# Nanobody design against a bacterial DUF465 protein

The target was a bacterial DUF465 domain-containing protein, possibly a single domain of it, and the nanobody's site lay on a mostly helical surface. All structures and binding outcomes here were computed, not measured at the bench.

Target sequence: MEKADEELVARWIDHDPELRRHIEEHQDFERQLEEYNRRAYLTADETVERRRIQKLKLAGRDRIEQILARYRAKEKSV

Starting nanobody: EVQLLESGGGLVQPGGSLRLSCAASGFTISLHIMSWVRQAPGKGPEWVSGILNLSGNTYYADSVKGRFTISRDNSKNTLYLQMNSLRAEDTAVYYCARALSIRSVGSIQYRGQGTLVTVSS

Folding the sequences together gives this model.
């Protein structure tokens, strides 16, 4: 995520519950992935679960980008 | 209610170290851009360091780069500034701040009361 996008999040996070929910979910996926990444070894099932969470994180990021695109347009029109 | 409470300031000799802490309440620090800003006696505020909300990427003013380290502990909702190799010109009141932009004092939404750091030669 670009620096400018993080500034948009900081500006709008207190005003948009949908944005907040997706950001919080993204951070939760990051915590889960950090836990897997700290382990020296993963079982086959854990490896599959880590990849599933990686995919969910990417999808959530796409949703966040869609929301931020609306805010970029809104700020330019003023 | 948003509150920021700085601690860890004090008197230290040149070359010494201090660690500043900032306990945040009323908001989650990992969702916001957090900064340290300082104000020396008779001077305007100076941005010192910042940490981005999501990536956690850190940024430093040239005057402190290599000597200061910003960090956060999201589980404790606490921001830190490790200050090493302190110099007399680092003497200032240090403020923890929530900001809308990295590298800017003009975008501060909230700041604490400050904690005084005195580096005595």
């Amino acid at each position: 995520m670009e620096k400018a996008d993080e500034e948009l999040v900081a500006r709008w996070i207190d005003h948009d519950p949908e944005l907040r929910r997706h950001i919080e979910e993204h951070q939760d996926f990051e915590r889960q992935l950090e836990e897997y990444n700290r382990r020296a070894y993963l079982t086959a099932d854990e490896t599959v679960e880590r990849r599933r969470i990686q995919k969910l994180k990417l999808a959530g990021r796409d949703r966040i980008e869609q929301i931020l695109a609306r805010y970029r347009a809104k700020e330019k029109s003023v | 209610e948003v509150q920021l409470l700085e601690s860890g300031g004090g008197l230290v000799q040149p070359g010494g170290s201090l660690r500043l802490s900032c306990a945040a309440s009323g908001f989650t620090i990992s969702l916001h851009i957090m900064s340290w800003v300082r104000q020396a006696p008779g001077k305007g505020p100076e941005w010192v360091s910042g940490i981005l909300n999501l990536s956690g990427n850190t940024y430093y003013a040239d005057s402190v780069k290599g000597r200061f380290t910003i960090s956060r502990d999201n589980s404790k909702n606490t921001l830190y500034l490790q200050m090493n190799s302190l110099r007399a010109e680092d003497t200032a009141v240090y403020y923890c701040a929530r900001a809308l932009s990295i590298r800017s004092v003009g975008s501060i939404q909230y700041r604490g009361q400050g904690t005084l750091v005195t580096v005595s030669s």

Numbering is sequential along each chain and follows no antibody scheme. The site comprised target K3, E6, E7, V9, A10, R11, I13, R20, I23, E24, H26 and Q27 in helices, with M1 and D14 in loops. Each mutation was made on the running best, initially the starting nanobody.

## Round 1: N53W

N53W replaced a CDR2 asparagine that lay against target E6 and hydrogen-bonded with it. Against the target, this made for a worse predicted binder, and it was dropped. No reliable pose emerged; the indole was probably too bulky here.

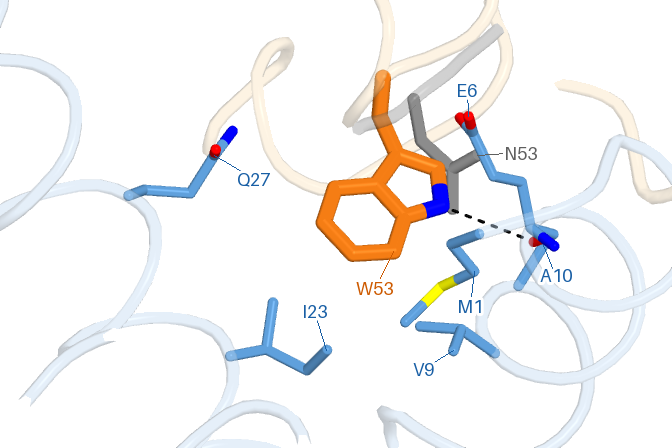
N53W near target E6, V9, A10 and Q27, with the old side chain gray, the new one orange and target residues blue. Here and below, any dashes link polar atoms that lie close in one sampled model; the description keeps to bonds found in a majority of the models.

## Round 2: I33A

I33A shortened a CDR1 side chain that rested on target E7 and A10. Owing to this mutation, the modelled complex weakened sharply, so I33 stayed. The variant's placement was uncertain, perhaps because a lone methyl could not fill the space isoleucine had occupied.

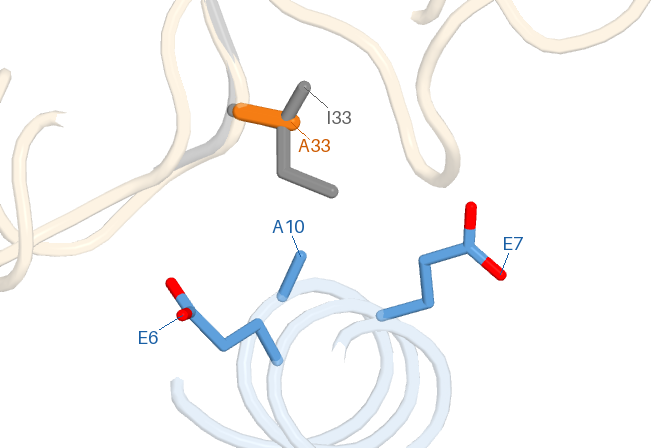
I33A laid onto the earlier pose, beside target E6, E7 and A10.

## Round 3: S55T

S55T added a methyl to a CDR2 serine whose backbone and hydroxyl both hydrogen-bonded to target E6. Relative to the running best, predicted binding was about unchanged, and S55 remained.

Threonine kept both bonds and also leaned on E6. Binder L31, N53 and L100 gained contacts with target R20, Q27 and A10, respectively, without evident benefit. The shared hydroxyl likely made the swap tolerable.

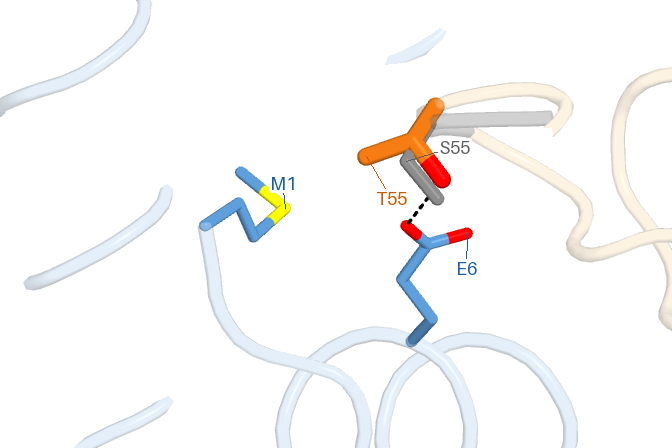
S55T beside target M1 and E6.

## Round 4: L100W

L100W enlarged a CDR3 residue lying against target R11. Computed against the running best, the outcome was essentially flat for binding, and the mutation was not kept. Tryptophan still touched only R11, so its extra surface apparently found little use.

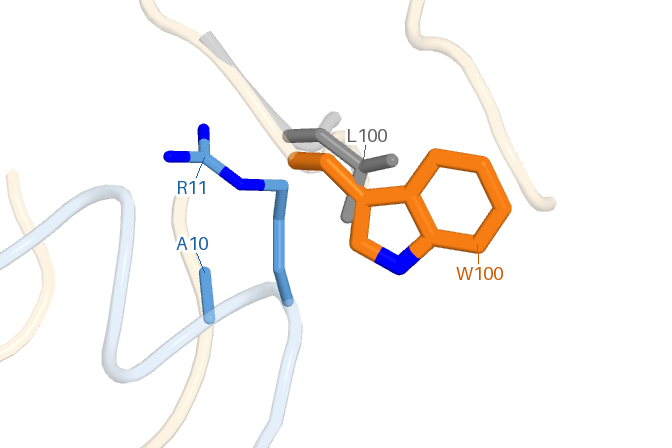
L100W with target A10 and R11.

## Round 5: I33F

I33F put an aromatic ring where isoleucine met target E7 and A10. When it was tried, binding dropped steeply, per the model, and the running best stood. No dependable arrangement was found, suggesting that the ring did not fit against the helix.

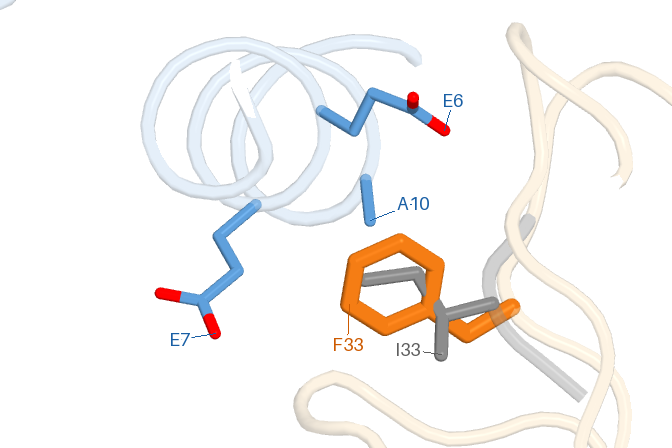
I33F next to target E6, E7 and A10.

## Round 6: R98A

R98A removed the CDR3 arginine that formed a salt bridge with target D14. Were the binder to take it on, the expected result would be a loss of binding, so R98 was retained. The pose became uncertain; the charge pair had probably helped position the nanobody.

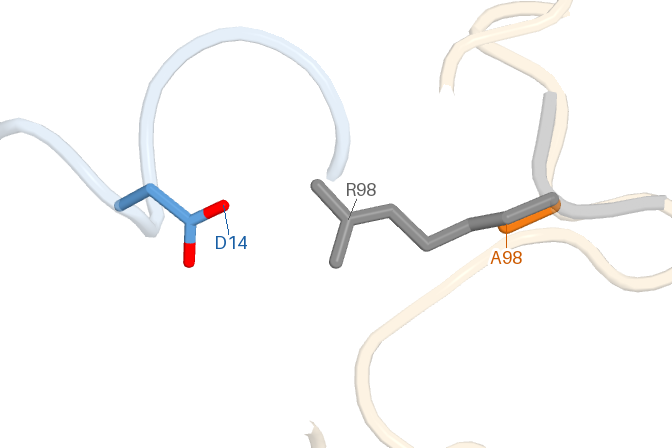
R98A laid onto the earlier pose, near target D14.

## Round 7: I33Y

I33Y substituted tyrosine for the isoleucine contacting target E7 and A10. Against the target, it made for a far worse predicted binder and was discarded. The model could not place it reliably. As with phenylalanine, bulk was the likely problem.

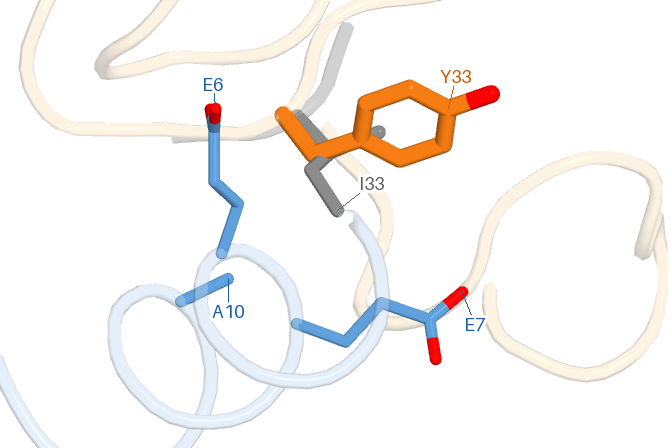
I33Y alongside target E6, E7 and A10.

## Round 8: I33V

I33V trimmed one carbon from the side chain on target E7 and A10. Owing to the trim, the modelled complex weakened, though less than with alanine, and I33 stayed. The pose was again doubtful. Valine presumably preserved only part of isoleucine's fit.

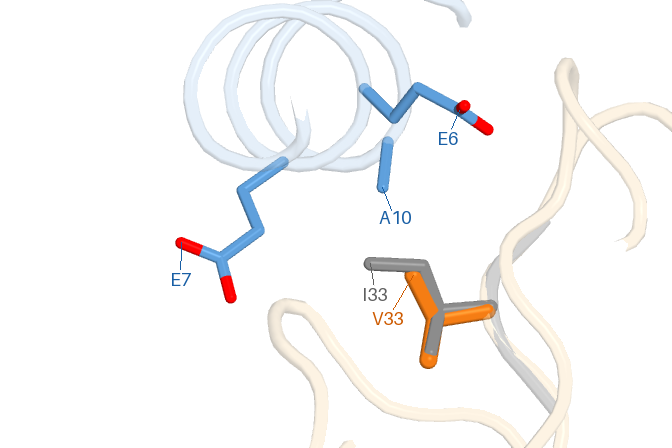
I33V laid onto the earlier pose, with target E6, E7 and A10.

## Round 9: N53Q

N53Q lengthened the CDR2 amide side chain that touched and hydrogen-bonded with target E6. Relative to the running best, predicted binding improved greatly, and the mutation was carried forward.

Q53 no longer pressed against E6 but kept the hydrogen bonds, and its backbone gained one to target Q27. Binder Y59, L100 and S101 settled against target K3, A10 and E7, respectively, while binder I102 left K3. The extra methylene may have let the amide reach the E6 backbone while the surrounding loops seated better.

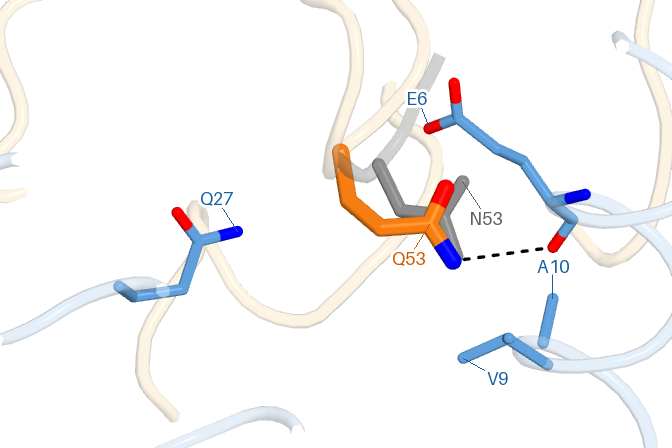
N53Q among target E6, V9, A10 and Q27.

## Round 10: H32Y

H32Y replaced a CDR1 histidine that only grazed target I13 and D14. Computed against the running best, the outcome was positive for binding, and H32Y/N53Q became the running best.

Tyrosine lay against both residues and hydrogen-bonded to target D14 and R20. Its longer, hydroxyl-tipped side chain likely spanned a gap that histidine had left.

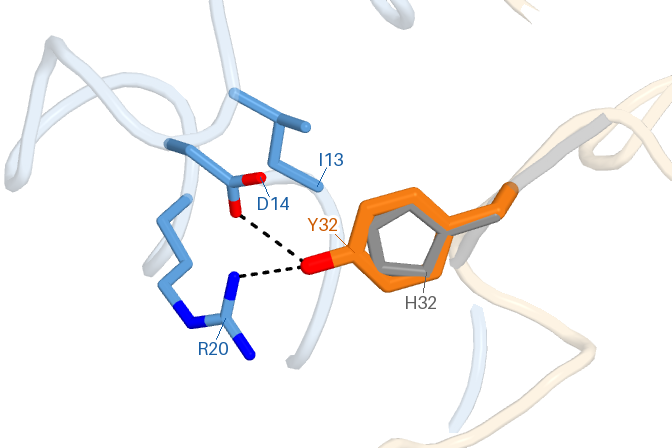
H32Y with target I13, D14 and R20.

## Round 11: S104D

S104D put a negative charge at a CDR3 position with no lasting target contact. When it was tried, binding held roughly steady, per the model, and S104 remained. Aspartate found no partner either, probably lying too far from the target to matter.

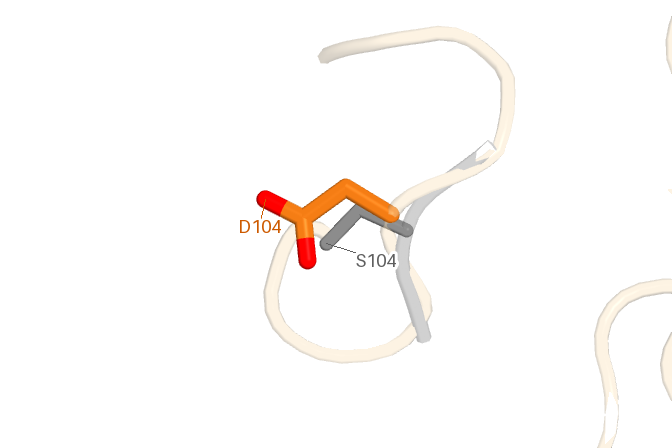
S104D, with no target residue close enough to draw.

## Round 12: Y59S

Y59S removed a CDR2 ring that rested on target K3. Were the binder to adopt it, the predicted result would be weaker binding, so Y59 stayed. Serine made no persistent contact, presumably being too short to reach the lysine.

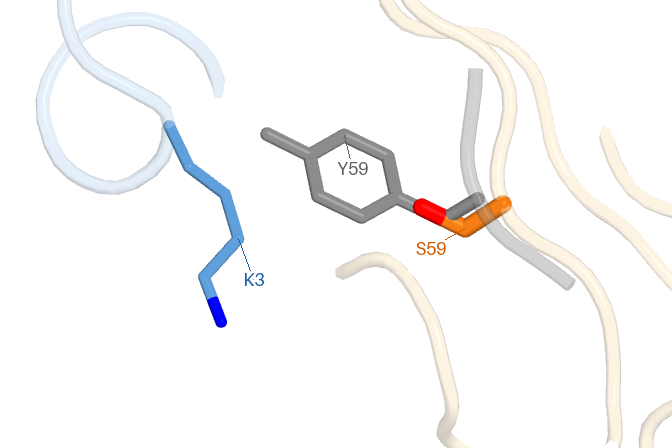
Y59S near target K3.

## Round 13: L54N

L54N replaced a CDR2 leucine nestled among target M1, E6, I23, H26 and Q27, its backbone hydrogen-bonded to E6. Against the target, this made for a much worse predicted binder, and it was dropped. No trustworthy pose resulted. Asparagine is similar in size, so the likely cost was burying a polar amide where hydrocarbon had fitted.

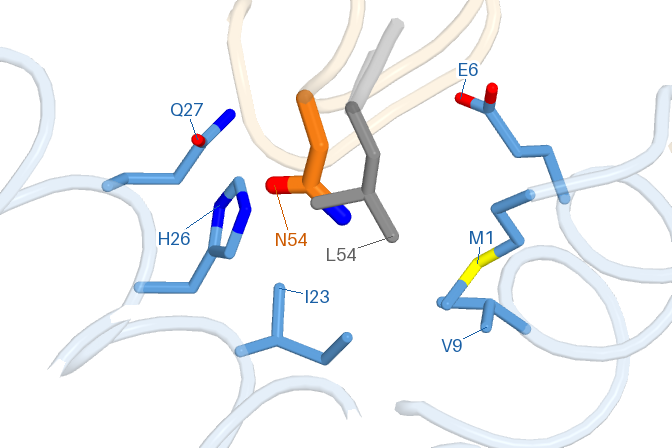
L54N laid onto the earlier pose, among target M1, E6, V9, I23, H26 and Q27.

## Round 14: I33R

I33R brought a long, positive side chain to where isoleucine touched target E7 and A10. Owing to this mutation, the modelled complex weakened severely, and I33 was retained. The variant had no well-defined placement. Despite nearby acidic target residues, poor fit apparently outweighed any charge attraction.

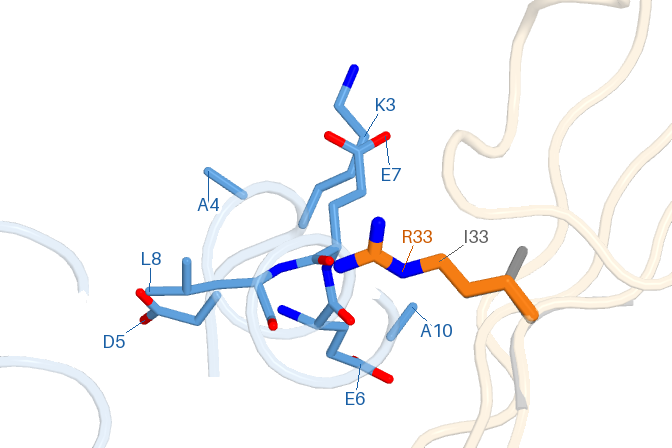
I33R laid onto the earlier pose, near target K3, D5, E6, E7 and A10.

## Round 15: S55K

S55K exchanged the serine hydrogen-bonded to target E6 for lysine. Relative to the running best, predicted binding deteriorated greatly, and S55 stayed.

Lysine lost both hydrogen bonds and merely brushed target M1 and E6. Binder S30 gained a hydrogen bond to target Q27, binder Q53 leaned on E6, and binder L31 traded target I23 for I13. An opposite charge seemingly could not replace a small, well-placed hydroxyl.

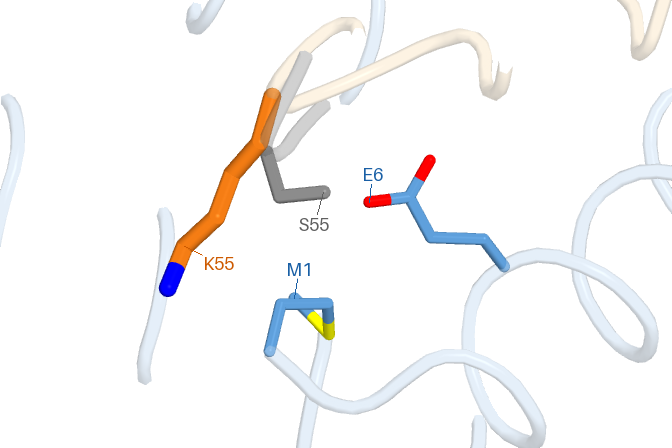
S55K beside target M1 and E6.

## Round 16: Y32E

Y32E replaced the tyrosine that covered target I13 and D14 and hydrogen-bonded to D14 and R20. Computed against the running best, the outcome was strongly negative for binding, so Y32 remained. The pose was unreliable. Losing the ring and placing an acid beside D14 probably cost more than R20 could repay.

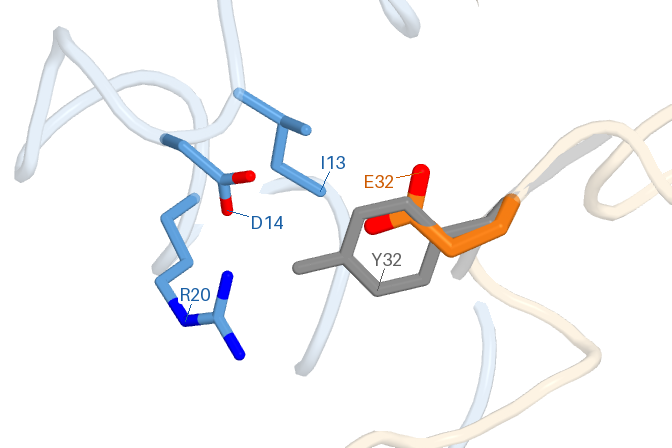
Y32E laid onto the earlier pose, with target I13, D14 and R20.

## Round 17: Q53N

Q53N restored asparagine where glutamine hydrogen-bonded with target E6 and, through its backbone, Q27. When it was tried, binding fell steeply, per the model, and Q53 was kept. This supported the idea that the amide's reach mattered. The variant could not be placed reliably, although the starting nanobody also carried N53; the contacts did not explain that difference.

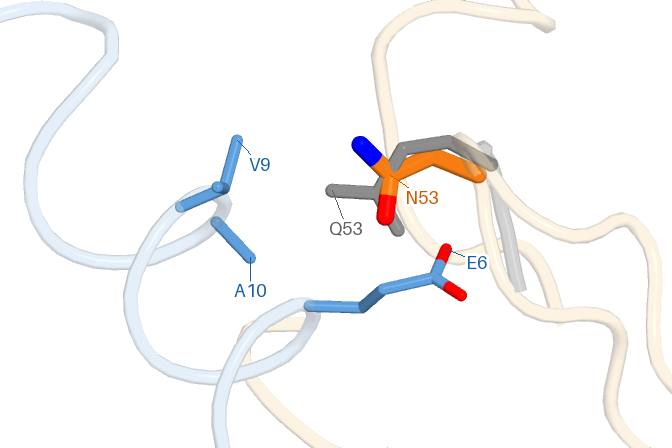
Q53N laid onto the earlier pose, near target E6, V9 and A10.

## The final design

The overall best was H32Y/N53Q, with a confidently modelled interface and far better predicted binding than the start.

Final nanobody: EVQLLESGGGLVQPGGSLRLSCAASGFTISLYIMSWVRQAPGKGPEWVSGILQLSGNTYYADSVKGRFTISRDNSKNTLYLQMNSLRAEDTAVYYCARALSIRSVGSIQYRGQGTLVTVSS

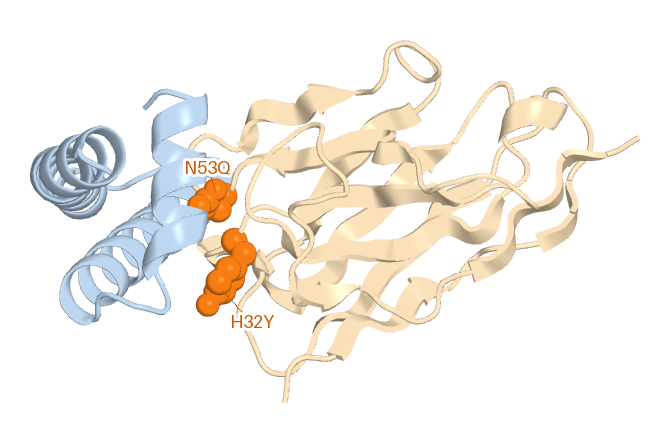
The whole final complex, with the target pale blue, the binder pale orange and the H32Y/N53Q side chains as orange spheres.

## What this target wants from a binder

The predictions favored a CDR2 built around target E6: glutamine at binder position 53 to reach its backbone, a small hydroxyl side chain (serine or threonine) at 55, and hydrophobic leucine at 54, which also met target M1, I23, H26 and Q27. Binder Y59 added a ring against target K3.

In CDR1, they favored tyrosine at 32, spanning target I13, D14 and R20, and isoleucine at 33 against target E7 and A10. In CDR3, arginine at 98 paired with target D14, while 100 tolerated tryptophan and 104 tolerated aspartate.

They disfavored smaller, aromatic or charged replacements at binder position 33, asparagine or tryptophan at 53, a polar amide at 54, and truncation at 59 or 98. Charges introduced at 32, 33 and 55 were all predicted to be very costly, even with an opposite charge nearby on the target.